# Nanobody mutations at the surface of an acylphosphatase

The target was an acylphosphatase from Eubacteriales, a small enzyme that hydrolyses acyl phosphates. The site lay mainly on its β-strands, bordered by helical residues.

Target sequence: MKRYYIIVEGRVQGVGFRYFVQSIAAGYGLTGWVRNLENGMVDMEVQGEDALIHKFMTAVRKGNHFIRVEDYSMKPIALGVDSKFKIKY

Starting nanobody (VHH) sequence: EVQLVESGGGLVKPGGSLRLSCAASGFTIGYFKMAWFRQAPGKEREFVSAINTIGKTYYADSVKGRFTISRDNAKNSLYLQMNSLRAEDTAVYYCARGAPPGDPYSPESYDYWGQGTLVTVSS

However plausible, all structures and binding effects here are computed predictions, not measurements. Each mutant was made from, and compared with, the best nanobody so far, called the template. Residues are numbered sequentially along each chain, not by an antibody scheme.

## Arg97 to Asp

Arg97, at the base of CDR3, had no steady contact with the target. The Asp mutant was predicted to form a far weaker complex than the template. It could not be placed reliably on the target, so contacts offered no explanation, though reversing the charge may have disturbed the loop.

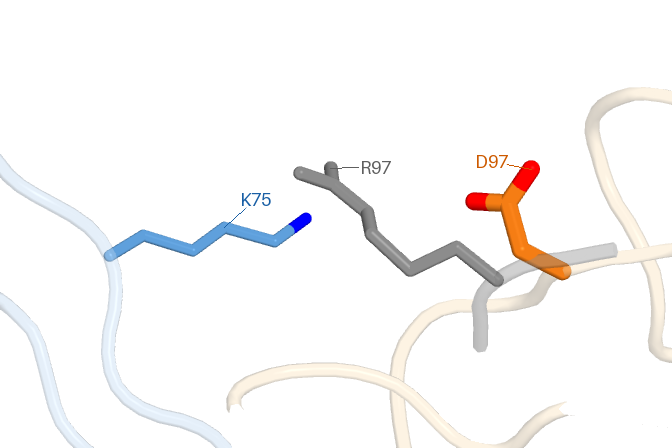
Arg97 to Asp, with the old side chain in gray, the new one in orange and target Lys75 in blue. Dashes in these pictures mark polar contacts in a single prediction; the text follows the consensus of the predictions, so the two can differ.

## Asn52 to His

Asn52 in CDR2 hydrogen-bonded to the backbone of target Glu70 and rested against Asp71. According to the prediction, the His mutant bound far worse than the template. Its position on the target was uncertain; perhaps the ring was too bulky to replace a small amide.

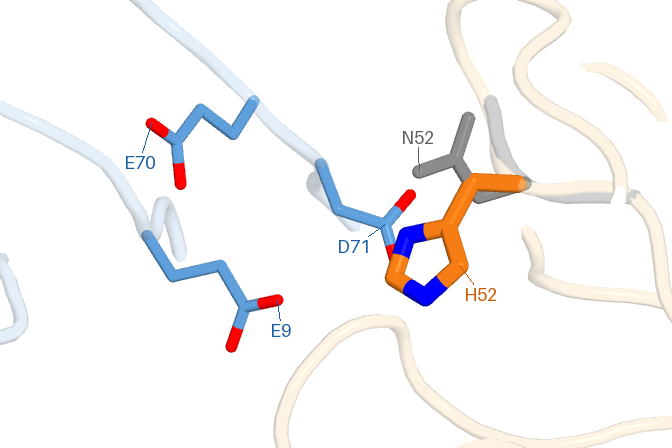
Asn52 to His, overlaid on the template's pose, with target Glu9, Glu70 and Asp71.

## Pro100 to Val

Pro100 in CDR3 lay against target Glu9, Asp71 and Tyr72. With Val in its place, predicted binding was enhanced, and this mutant became the template. Val100 met target Ile7 instead, while the neighbouring Pro101 gained contacts with target Ile7, Asp71 and Tyr72. Removing one of two consecutive prolines probably let the loop settle more favorably.

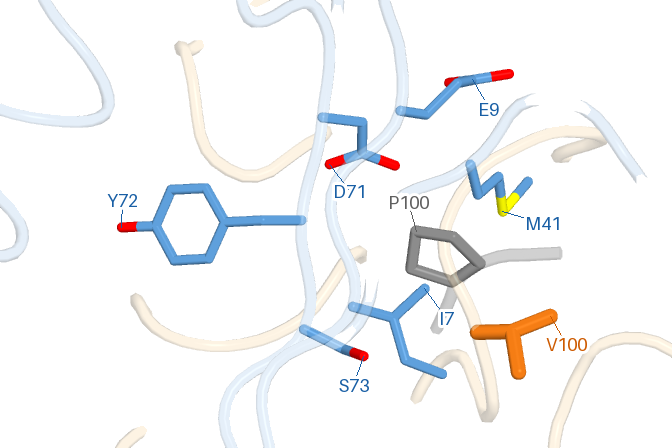
Pro100 to Val, with target Ile7, Glu9, Asp71 and Tyr72.

## Ile54 to Met

Ile54 in CDR2 touched target Glu70. Modelled binding improved with Met, and the mutation was carried forward. Met54 kept that contact and also reached target Arg61 and Tyr72, although binder Phe32 lost touch with target Met74. A longer, flexible side chain likely followed this surface better than a branched one.

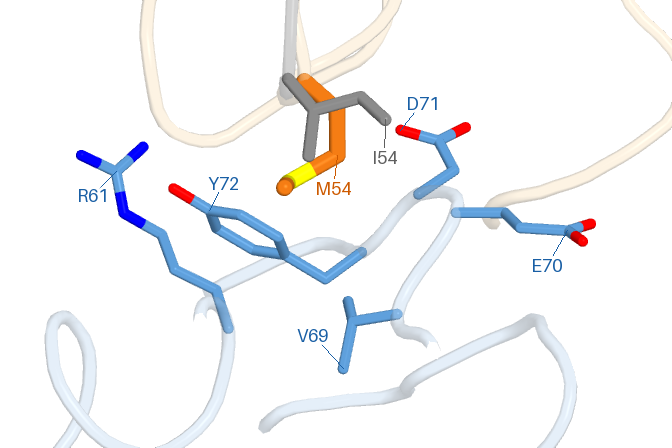
Ile54 to Met, with target Arg61, Glu70 and Tyr72.

## Met54 to Arg

Met54 spanned target Arg61, Glu70 and Tyr72. The complex with the Arg mutant was computed to be much weaker than the template's. Arg54 hydrogen-bonded to the target backbone at Arg61 and Val69 but came close to Arg68, and binder Val100 left target Ile7. Charge repulsion and lost packing may have outweighed the new bonds.

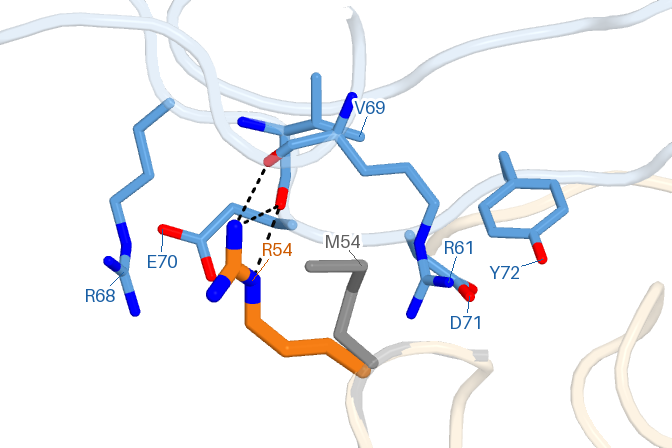
Met54 to Arg, with target Arg61, Arg68 and Val69.

## Thr53 to Val

Thr53 in CDR2 hydrogen-bonded to target Asp71 and the backbone of Tyr72, and also leaned on Tyr72. The prediction had the Val mutant binding far worse than the template. Val53 kept only the packing, and binder Phe32 lost contact with target Ser73. Since Val resembles Thr in shape, the missing hydroxyl was the likely cause.

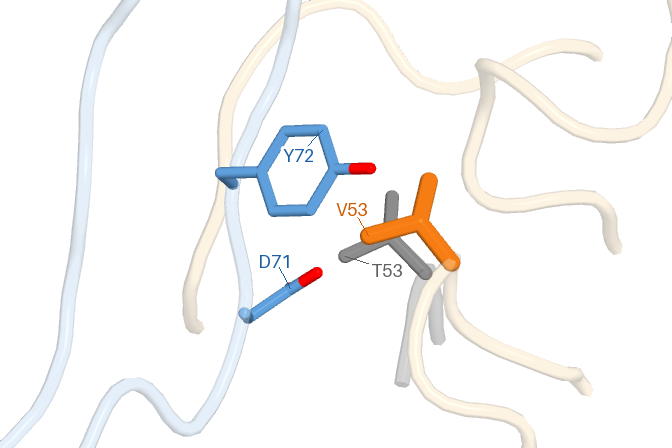
Thr53 to Val, with target Asp71 and Tyr72.

## Gly102 to His

Gly102 in CDR3 hydrogen-bonded through its backbone to target Asp71. With His there, expected binding was sharply reduced. His102 lost that bond and only grazed target Glu9, although binder Lys33 gained a salt bridge to target Asp71. The loop may have had little room for a side chain.

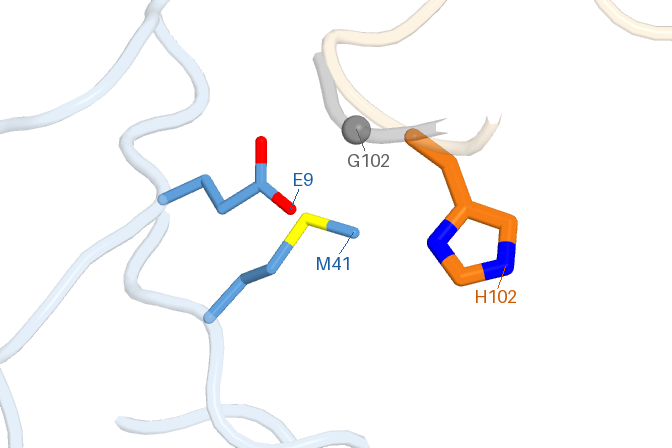
Gly102 to His, with target Glu9 and Met41.

## Pro101 to Val

Pro101 nestled among target Ile7, Glu9, Met41, Asp71 and Tyr72. Predicted binding was severely impaired by Val. The new residue traded target Glu9 and Asp71 for Ser73. Binder Lys33 gained its salt bridge, but Tyr31 lost its backbone bond to target Met74, and binder Phe32 left target Ser73 and Lys75. Proline's rigid ring probably helped seat the wider interface.

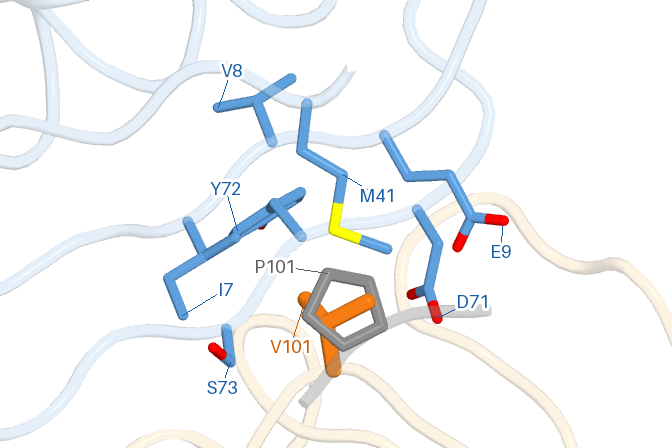
Pro101 to Val, with target Ile7, Glu9, Met41, Asp71, Tyr72 and Ser73.

## Lys33 to Tyr

Lys33 in CDR1, salt-bridged to target Asp71 in the starting design, only brushed it in this template. The Tyr mutant's modelled complex was far less tight. Tyr33 also brushed target Asp71, so the contacts explained little, but losing a positive charge beside an acidic patch could have been costly.

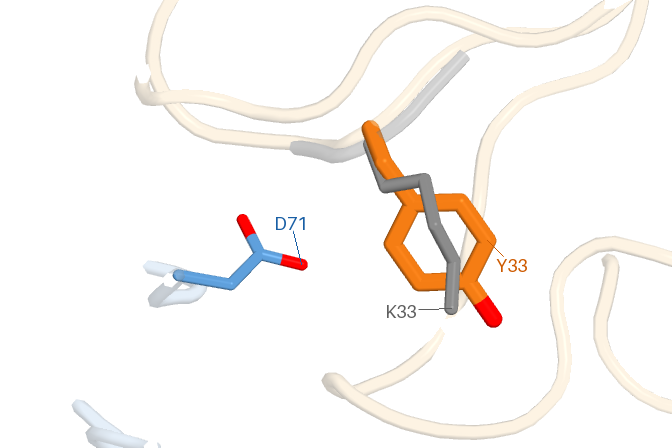
Lys33 to Tyr, with target Asp71.

## Gly98 to Ala

Gly98 in CDR3 made no lasting contact with the target. According to the prediction, the Ala mutant bound better, and it became the template. Ala98 made no lasting contact either, but binder Lys33 regained its salt bridge to target Asp71. That bridge had also appeared in poorer mutants, so the benefit may have come partly from a steadier loop.

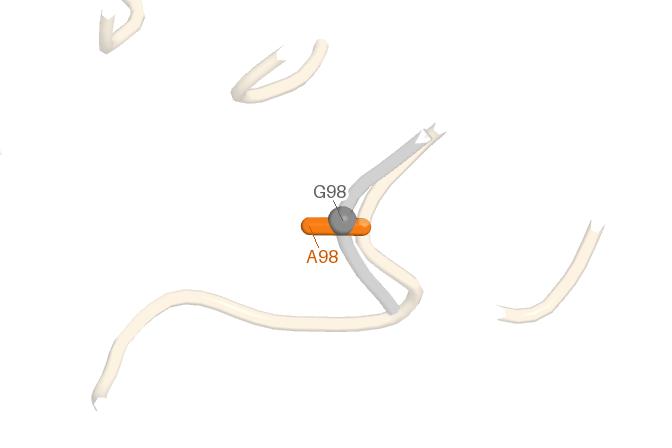
Gly98 to Ala, with no target residue near enough to be drawn.

## Gly102 to Thr

Gly102 now lightly touched target Glu9, Met41 and Asp71. With Thr applied, computed binding was reduced. Thr102 did pack against target Met41, but, as with His, a side chain may have strained a turn suited to glycine.

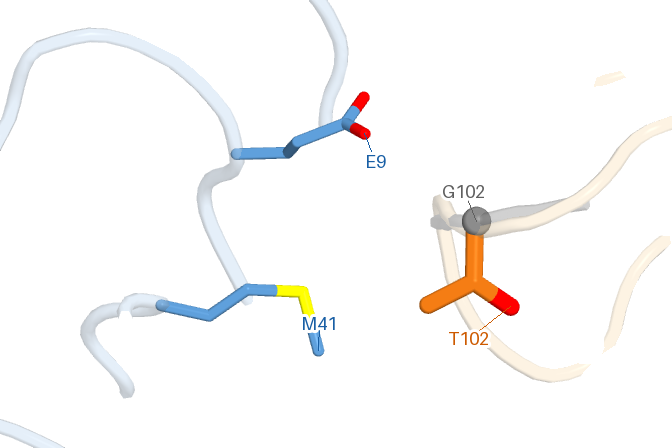
Gly102 to Thr, with target Glu9 and Met41.

## Val100 to Tyr

Val100 rested on target Ile7. Predicted binding was essentially preserved with Tyr, and the template stayed unchanged. Tyr100 touched the same residue, suggesting that there was room for a ring but little to gain from it.

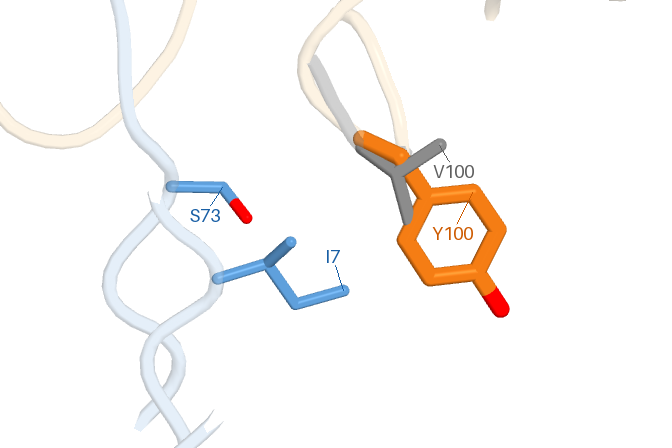
Val100 to Tyr, with target Ile7 and Ser73.

## Tyr31 to Asn

Tyr31 in CDR1 contacted target Tyr4 and Met74, hydrogen-bonded to target His54, and paired backbones with Met74. The Asn mutant's complex was predicted to be about as tight, and Tyr was retained. Asn31 kept only the interactions with target Met74, which binder Phe32 now touched too. The backbone pairing seemed to matter more than the ring.

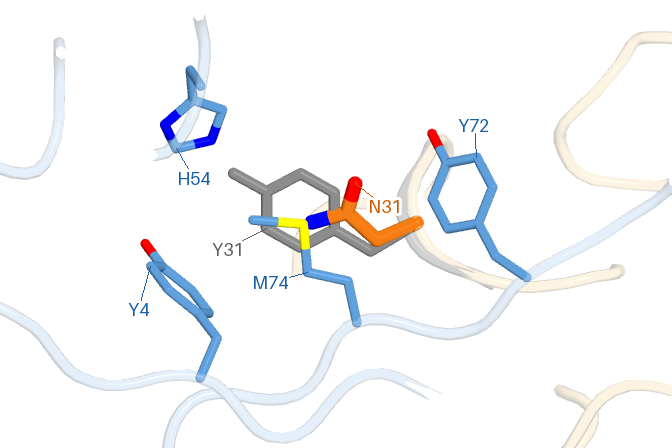
Tyr31 to Asn, with target Tyr4, His54 and Met74.

## Val100 to Ile

Val100 had target Ile7 as its packing partner. In the prediction, the Ile mutant bound much like the template, which was kept. Ile100 reached nothing new, consistent with a modest hydrophobic side chain being sufficient.

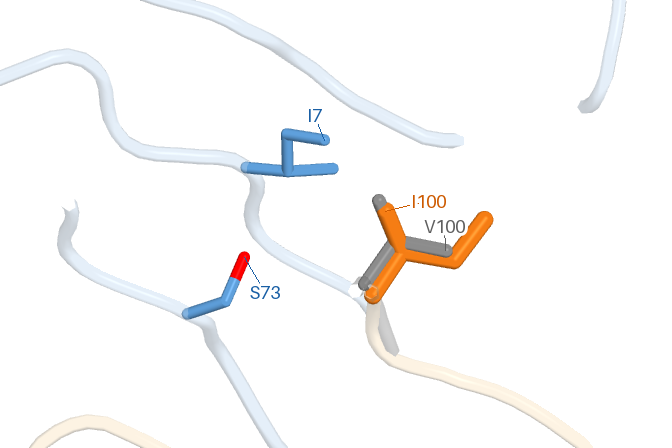
Val100 to Ile, with target Ile7 and Ser73.

## Met54 to Tyr

Met54 lay across target Arg61, Glu70 and Tyr72. With Tyr substituted, modelled binding was reduced. Yet Tyr54 kept those partners, added target Val69 and Asp71, and hydrogen-bonded to the backbones of Arg61 and Val69. These richer contacts did not explain the loss; possibly the rigid ring fitted less comfortably than Met.

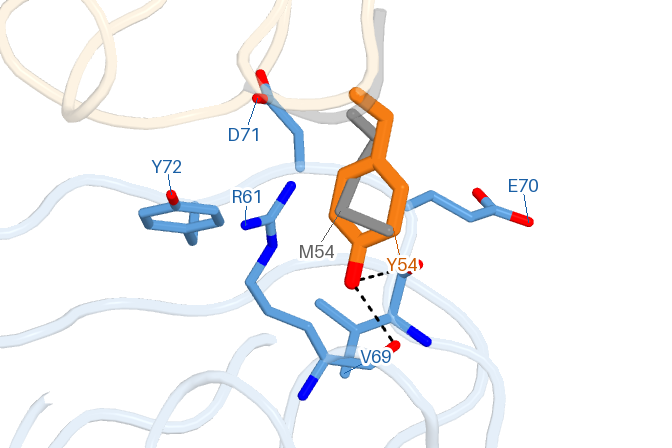
Met54 to Tyr, with target Arg61, Val69, Glu70, Asp71 and Tyr72.

## Pro101 to Ala

Pro101 covered the patch formed by target Ile7, Glu9, Met41, Asp71 and Tyr72. Computed binding was greatly impaired with Ala, which merely skimmed target Ile7 and Met41. Together with the Val mutant, this suggested that both proline's shape and its backbone constraint mattered.

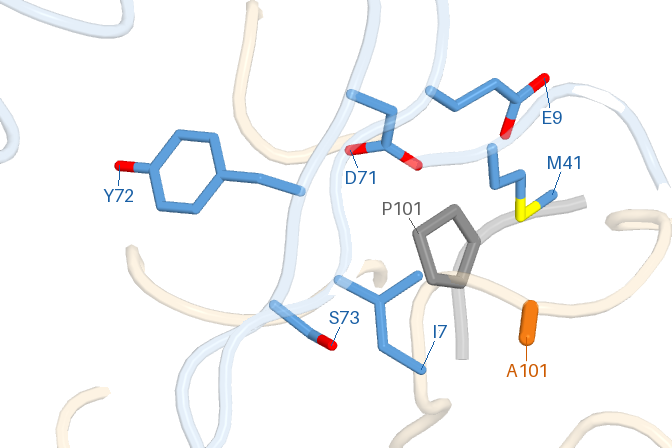
Pro101 to Ala, with target Ile7, Glu9, Met41, Asp71 and Tyr72.

## Phe32 to Leu

Phe32 in CDR1 sat against target Ser73 and Lys75. The Leu mutant was expected to bind about as tightly as the template and was not carried forward. Leu32 touched only target Ser73. Target Lys75 gained a hydrogen bond to the backbone of binder Ala99 but lay near the like charge of binder Arg97, so gains and losses may have cancelled.

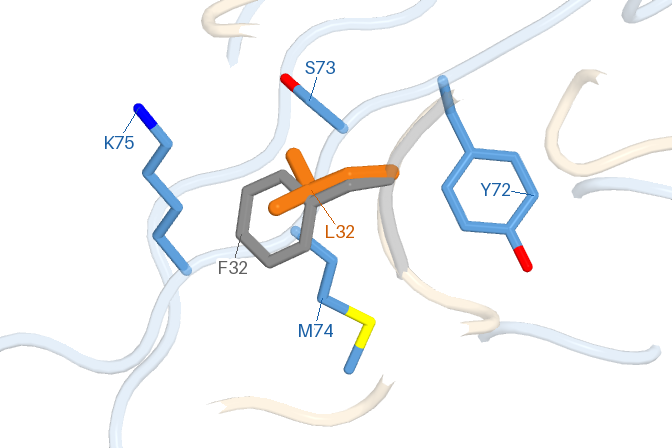
Phe32 to Leu, with target Ser73 and Lys75.

## Asn52 to His in the updated template

Asn52 still bonded to the backbone of target Glu70 and touched Asp71. According to the prediction, the His mutant again bound far worse than the template. This time His52 kept the bond and packed against both residues, leaving the loss unexplained by contacts. A poor fit of the larger ring remained plausible.

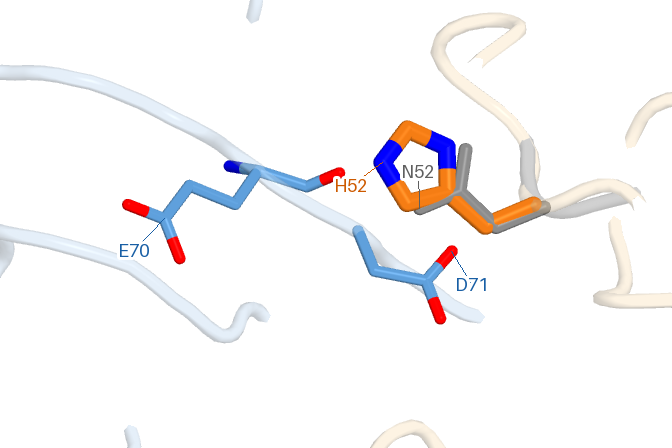
Asn52 to His, with target Glu70 and Asp71.

## The resulting design and its interface

The best design combined Ile54 to Met, Gly98 to Ala and Pro100 to Val. It was predicted to bind far better than the starting nanobody, and its interface was modelled with confidence.

Final sequence: EVQLVESGGGLVKPGGSLRLSCAASGFTIGYFKMAWFRQAPGKEREFVSAINTMGKTYYADSVKGRFTISRDNAKNSLYLQMNSLRAEDTAVYYCARAAVPGDPYSPESYDYWGQGTLVTVSS

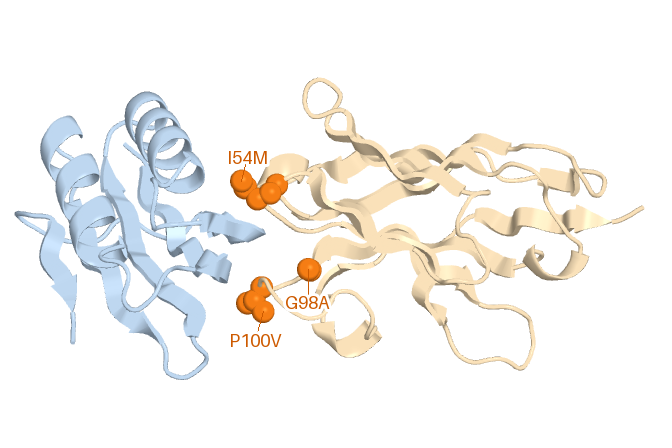
The final complex, with the target in pale blue, the nanobody in pale orange and its Met54, Ala98 and Val100 side chains as orange spheres.

The predictions favored a binder that gripped the target strand from Glu70 to Lys75. Around target Asp71, this meant small hydrogen-bonding side chains at binder Asn52 and Thr53, and apparently a positive charge at Lys33. Flexible, uncharged Met was the best residue tried at binder position 54. In CDR3, Pro101 carried the packing around target Ile7 and Met41, with Gly102 beside it and Ala98 probably helping indirectly.

Other binder positions were more forgiving: 100 accepted Val, Ile or Tyr, 32 accepted Phe or Leu, and 31 accepted Tyr or Asn with its backbone pairing intact. The predictions argued against His at 52, losing the hydroxyl at 53, Arg or Tyr at 54, Tyr at 33, Asp at 97, and replacing Pro101 or Gly102. Extra contacts alone did not ensure tighter predicted binding.